The target is a lipoyl-binding domain-containing protein from Chloroflexota, possibly a single domain of it.

Target sequence: MRVPKGYWYAGFDTWAKVEGEEALVGVTDYYQTHLGDIAYVTPVEATVLEQGDVLATIESVKAAVDITIPISGEVVAFNKALDDHPELISQDPYGEGWIARLRLTDWEGDQLMLLSPEAYFELMQDKVSTQPERA

Starting binder: SREAYREAILRYPREVLERLASYDPDDPRLRRRLRLLRRELEYFGGRAHPDPGREEFARLRAEFRARQ

A model of the two together, with the target as the first chain:
Amino acid sequence: MRVPKGYWYAGFDTWAKVEGEEALVGVTDYYQTHLGDIAYVTPVEATVLEQGDVLATIESVKAAVDITIPISGEVVAFNKALDDHPELISQDPYGEGWIARLRLTDWEGDQLMLLSPEAYFELMQDKVSTQPERA
Amino acid sequence: SREAYREAILRYPREVLERLASYDPDDPRLRRRLRLLRRELEYFGGRAHPDPGREEFARLRAEFRARQ
Repeated sequence: MRVPKGYWYAGFDTWAKVEGEEALVGVTDYYQTHLGDIAYVTPVEATVLEQGDVLATIESVKAAVDITIPISGEVVAFNKALDDHPELISQDPYGEGWIARLRLTDWEGDQLMLLSPEAYFELMQDKVSTQPERA
Repeated sequence: SREAYREAILRYPREVLERLASYDPDDPRLRRRLRLLRRELEYFGGRAHPDPGREEFARLRAEFRARQ
């Protein structure tokens, strides 16, 4: 599982790539490995979101699951490529599979809960170690 | 289940616990972040955990610091 440097992470398996006063957000490689084939992504209607709010819902062959936004911000854009190519979330979760672009509203406060790549990698290793393989 | 909760919070990444521990216990922004931490623990554990509150978090913070 990949956990690239240059991103910030949240414990609900989402990432933020911060560039100035804006950021892209998406799901981690760990998250997408648990989804199966993705049918569609439904963004929420709200445009001002706080860290921990639902950003979108993914409908997959396995389940419908919520994506929890890792940072607070005003949504500038949802990734329109996902309308026709939701599989990008699984194929390129840190690149073309980005979900939303935000204008940041509480970056300094949100950093309190954000994880470095090393911390997120450590958290993922602990989850793998304590999750027994399917019998 | 209070023991399972304590085990989960103490295994959470140290850098986050240290940042939370550096805040004034009366800071309302700390309370918001403790609720987020609880939601993350429920996400991974699949079970509801009580909100620690300021006093319980202060005790856990002291235990964490004593392990340093």

Every structure and binding effect described here is a computed prediction, and nothing has been measured.

The first candidate carries A4V and A8S, and the pair is predicted to be beneficial. Neither alanine, both in the binder's first helix, holds a steady contact. V4 now grazes the target's D126, and S8 grazes its E122, L123 and D126. The pose shifts: binder R11 gains a salt bridge to target E122, while binder P13 leaves target L115, A119 and L123. The gain may owe as much to this reseating as to either side chain. Both edits are kept as the running best.

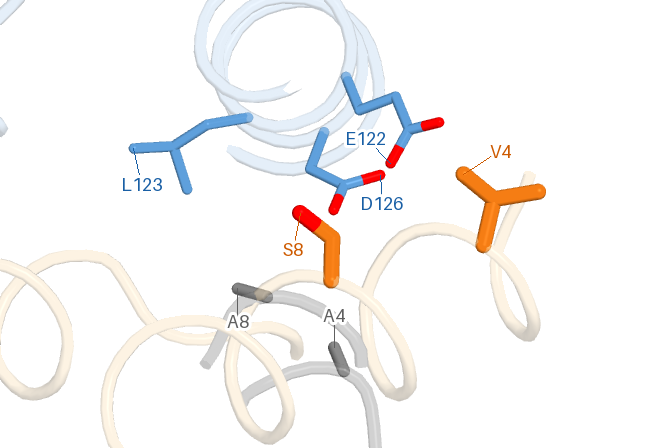
A4V and A8S near target E122, L123 and D126, with the old binder laid onto the new pose, old side chains gray, new ones orange and target residues blue. Here and below, any dashes link polar atoms that lie close in one sampled model; the discussion ignores those that don't recur across predictions.

With R33K, in the second helix, the modelled interaction gets stronger. The arginine bridges to both D106 and D110 on the target and hydrogen-bonds to the G109 backbone. Lysine gives up D106 and G109 but keeps the D110 salt bridge, a hydrogen bond to Q51 and packing against M113. Lost contacts hardly explain a gain, though a slimmer cation may fit this acidic spot more easily. K33 carries forward.

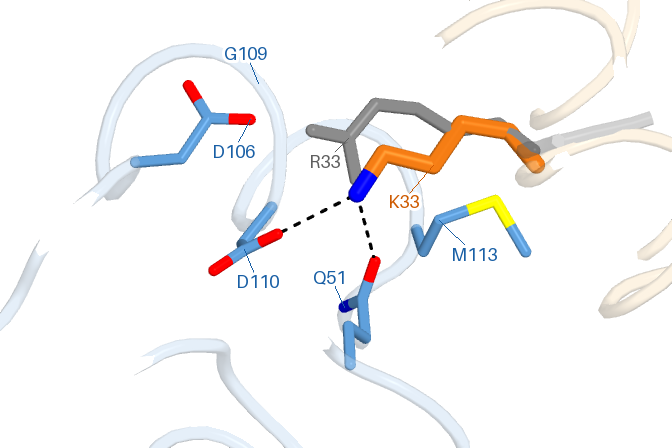
R33K among target Q51, D106, G109, D110 and M113.

R29N with L36H ranks far worse and is dropped. No reliable pose emerges, so we have only the old contacts to go on. Binder R29 pairs with target D106, which neutral asparagine cannot do by charge. Binder L36 nestles among target F12, Q51, G52 and M113, a partly greasy patch that probably suits leucine better than a polar ring. Either edit could be responsible.

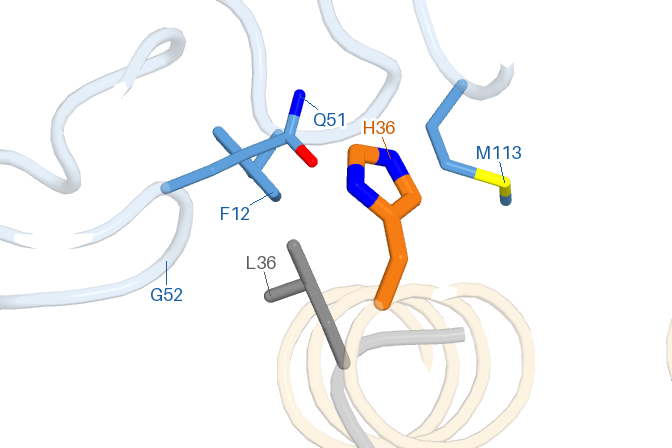
L36H beside target F12, Q51, G52 and M113.

Next come R2P, P13Q and F44L, together predicted to be strongly beneficial. In the second helix, L44 keeps the phenylalanine's packing on target G11 and L123 but lets go of K127. In the first, P2 just reaches target T130, and position 13 has no lasting contact before or after. Binder V4 settles onto target D126 and binder Y5 onto target L123, while the salt bridge from binder R11 disappears. A smaller residue at 44 and the removal of a mid-helix proline may let the first helix lie closer, but the credit cannot be divided. This becomes the running best.

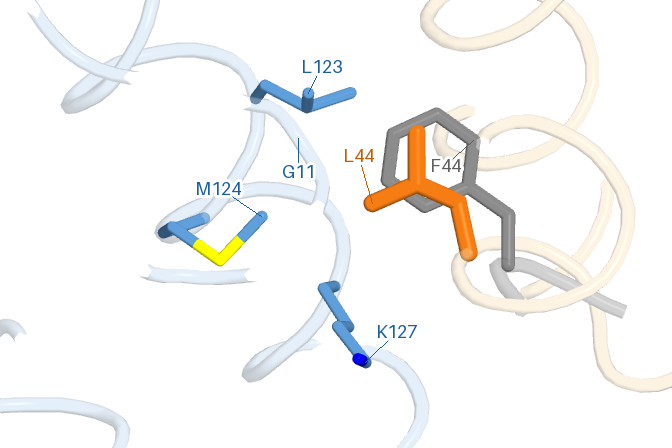
F44L next to target G11, L123, M124 and K127.

The modelled interaction gets much weaker with Y12D and E40P, and the binder finds no dependable placement. Binder Y12 lies against target L115 and hydrogen-bonds to the M113 backbone; binder E40 lies over target G11 and F12 and hydrogen-bonds to the G11 backbone. Aspartate would bring charge to a nonpolar contact, and proline probably distorts the second helix. Neither is retained.

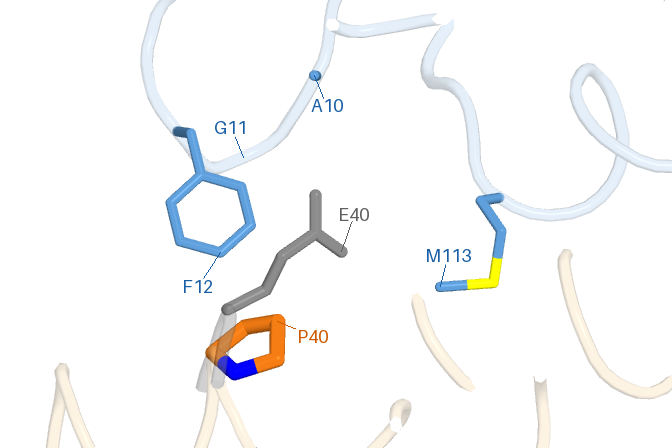
E40P near target G11, F12 and M113, with the variant laid onto the earlier pose.

S1V, L36P and L44V together are predicted to be strongly deleterious, again with no trustworthy pose. The hydrogen bond from binder S1 to target S129 uses the binder's backbone, so valine need not break it. Likelier causes are a helix-breaking proline in place of the well-packed L36, and a valine perhaps too short to reach target G11 and L123. The running best stands.

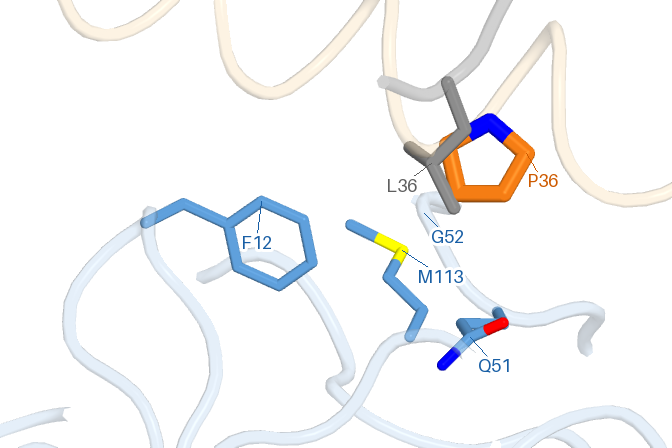
L36P facing target F12, Q51, G52 and M113.

A candidate with Y12H, D51P, L60M and R61F ranks better. H12 still rests on target L115 but lacks the tyrosine's hydrogen bond to the M113 backbone, so that bond appears dispensable. Binder position 51, in a loop, and positions 60 and 61, in the third helix, make no steady contact either way. The contacts leave the gain unexplained. All four edits pass into the running best.

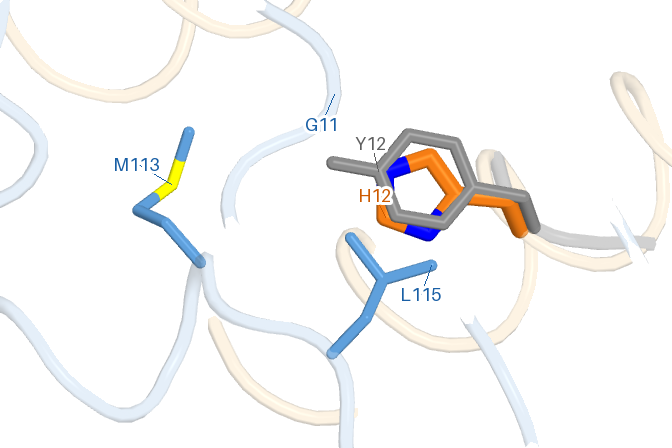
Y12H near target G11, M113 and L115.

Combining Y5S, S8G, R19F and K33M makes the modelled interaction far weaker, and no convincing pose remains. Each edit removes a working side chain. Y5 spans the target's L123, D126, K127 and T130; S8 hydrogen-bonds to its D126; R19 bonds to the backbone of its L112 and L114; and K33 pairs with its D110. Phenylalanine and methionine offer bulk but cannot replace those polar bonds. The set is discarded with no single culprit identified.

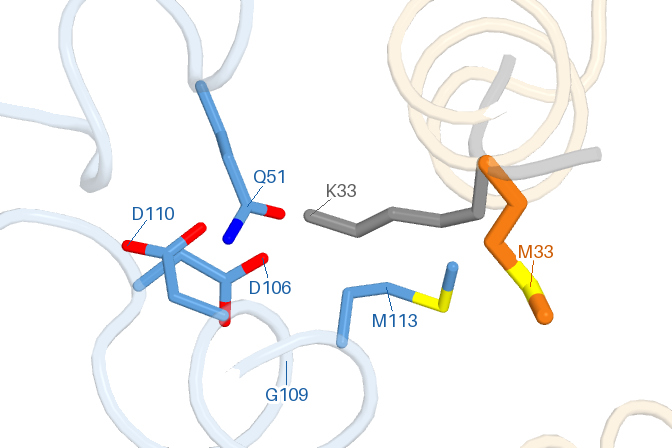
K33M among target Q51, D106, D110 and M113.

R47P is predicted to be neutral. This binder loop position has no steady contact as arginine or proline, which is probably why it tolerates the swap. A backbone hydrogen bond from binder S1 to target S129 reappears with no evident benefit, and the edit is not adopted.

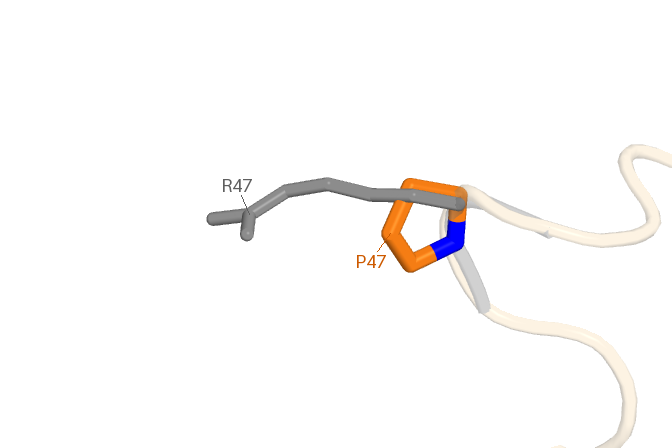
R47P, with no target residue close enough to draw.

L20M, R29V and K33E rank far worse, and the binder docks differently. M20 loses the leucine's hold on target L112 and M113. V29 only brushes those residues and has no salt bridge to D106. E33 still touches M113 but loses the bonds to Q51 and D110. Removing positive charge and adding negative charge beside the target's aspartates plausibly drives the binder out of position. The running best is unchanged.

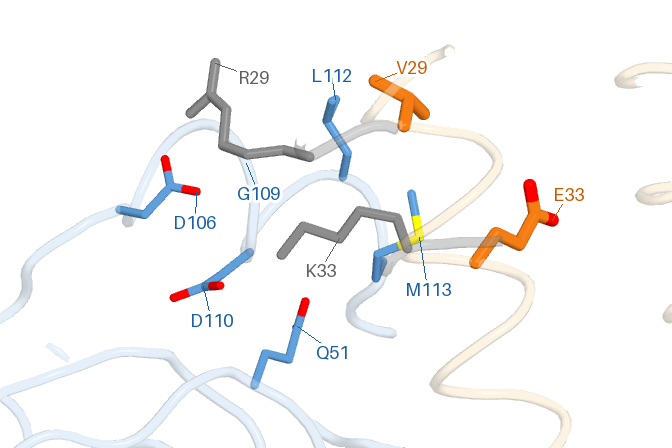
R29V and K33E near target Q51, D106, D110, L112 and M113.

For L20E, S22T, R32G and K33P the prediction is strongly deleterious, with no credible pose. Glutamate at 20 would face the target's nonpolar L112 and M113, while binder S22 only skims L112 to begin with. The other edits remove salt bridges to target E50 and D110, and adjacent glycine and proline probably unsettle the second helix too. None is kept.

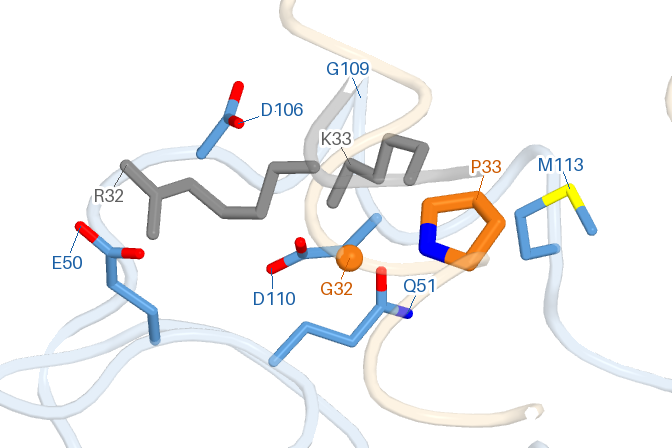
R32G and K33P near target E50, Q51, D106 and D110.

V4L, L20I, Y23W and L36E leave the modelled interaction much weaker. Binder W23 packs against target L112 as the tyrosine does, but the rest loosen. L4 barely reaches the target's D126, I20 loses its M113 and only grazes its L112, and E36 makes glancing contact where leucine sits snugly. Shape seems to matter as well as hydrophobicity, although the charge at 36 could account for much of the loss. The candidate is set aside.

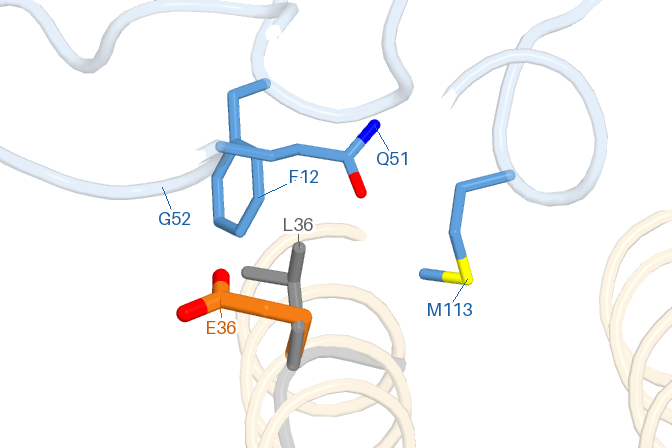
L36E against target F12, Q51, G52 and M113.

P28E with E55R ranks about the same as the running best, which stays. These positions, in the binder's second and third helices, hold no steady contact before or after, so their charges probably matter little to the target.

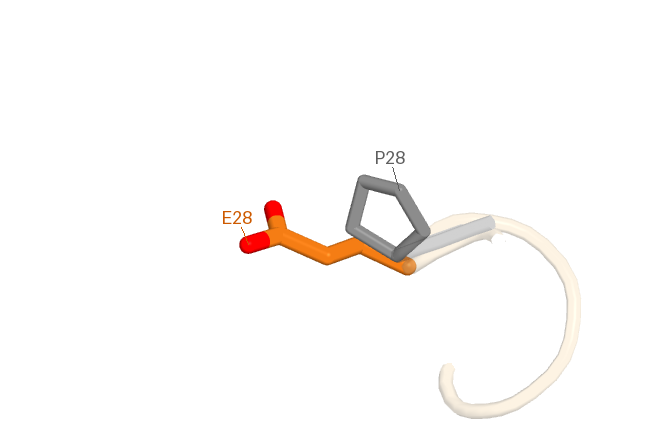
P28E, with no target residue near enough to show.

E42D makes no appreciable difference to the modelled interaction and is not taken up. It shortens an acidic side chain in the second helix, and neither version engages the target.

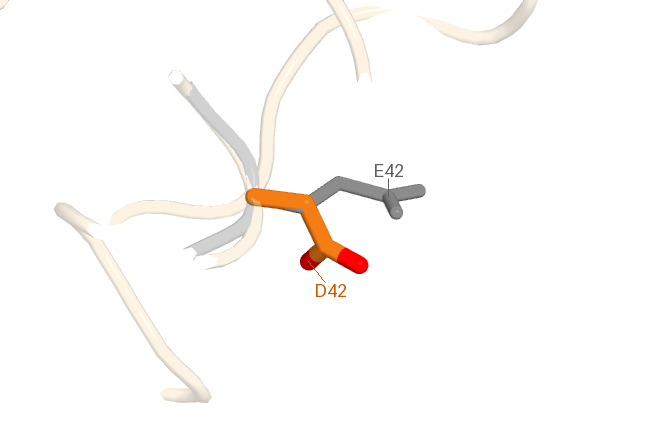
E42D, with no target residue within drawing range.

A58D and E63R are predicted to be neutral. Both lie in the third helix and stay clear of the target. The backbone bond from binder S1 to target S129 turns up again without improving the rank, so the running best holds.

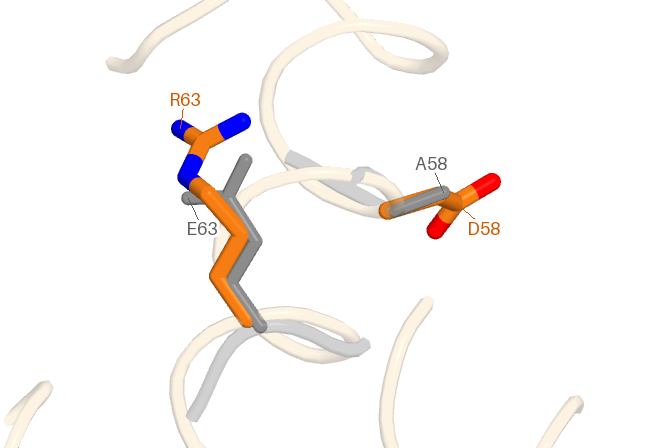
A58D and E63R, with no target residue close enough to appear.

With V16I, E40Q and Y43A, the candidate ranks worse. I16 meets target M113 just as valine does. Q40 still covers target G11 and F12 but loses the hydrogen bond to the G11 backbone. A43 keeps only target F12, giving up the tyrosine's packing on G11 and D13 and its hydrogen bond to D13. Those losses at 40 and 43 are the likely cost, and the edits are left behind.

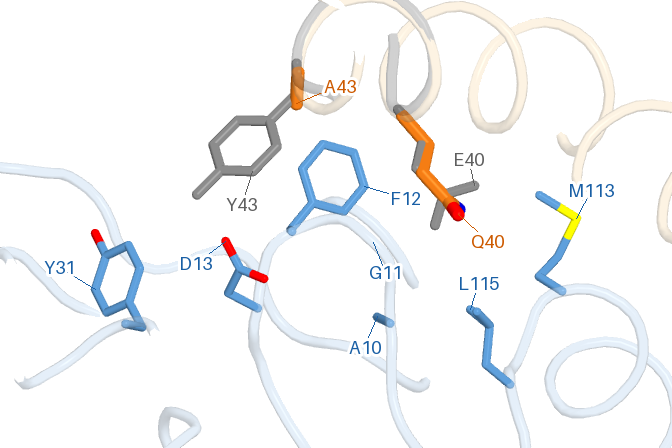
E40Q and Y43A near target G11, F12 and D13.

Y5V, S8E and R39V are predicted to be strongly deleterious. Of the tyrosine's broad footprint on the target, V5 retains only D126. E8 trades the serine's hydrogen bond to D126 for a position beside the like-charged target E122. V39 still touches target F12 but cannot bond to the G52 backbone. Binder R32 gains a hydrogen bond to the target's Q51 backbone, while binder R47 presses against the positive target K127. Lost packing and charge repulsion probably both contribute, and the candidate is rejected.

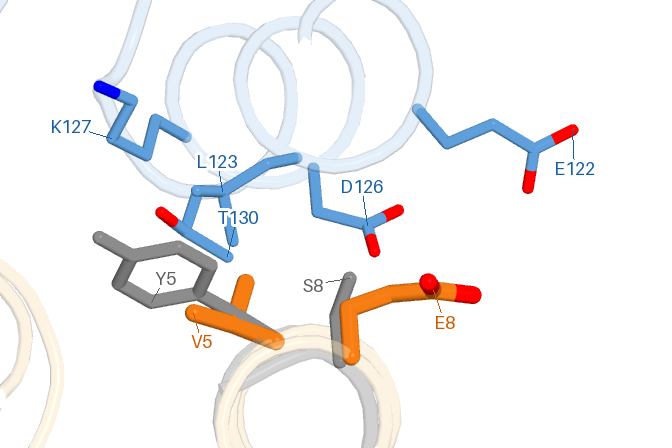
Y5V and S8E along target E122, L123, D126, K127 and T130.

The best design overall is the seventh candidate, carrying R2P, A4V, A8S, Y12H, P13Q, R33K, F44L, D51P, L60M and R61F. It ranks far better than the start, and its interface is predicted with confidence.

Final binder: SPEVYRESILRHQREVLERLASYDPDDPRLRRKLRLLRRELEYLGGRAHPPPGREEFARMFAEFRARQ

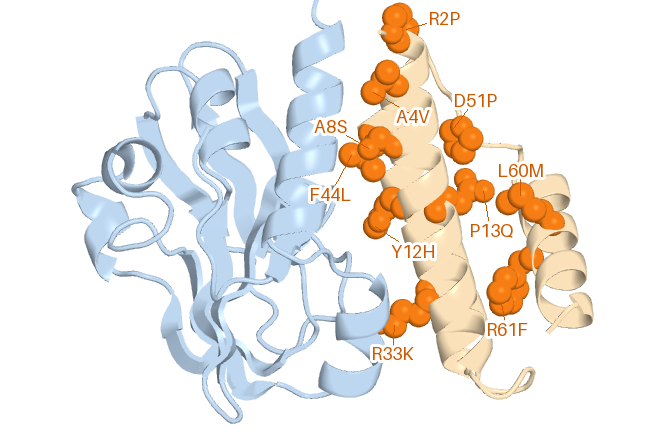
The whole final complex, with the target pale blue, the binder pale orange and side chains that differ from the start as orange spheres.

Against this target, the predictions favor nonpolar packing edged with polar bonds, though most positions were changed only in combination. Binder V16, L20, Y23 and L36 cover target L112, M113 and F12, with a ring at 12 on L115 and leucine at 44 on G11 and L123. Positive side chains at 29, 32 and 33 meet target D106, E50 and D110, and lysine outranks arginine at 33. Binder R19, R39 and E40 bond to the target's backbone, and Y43 to its D13. Along the target helix bearing D126, the favored residues are valine at 4, a broad aromatic at 5 and a small hydrogen-bond donor at 8.

The predictions disfavor designs with acids at binder positions 8, 12, 20, 33 or 36, trimmed tyrosines at 5 or 43, or prolines at 33, 36 or 40. Edits at 28, 42, 47, 55, 58 and 63, away from the interface, are expected to change little.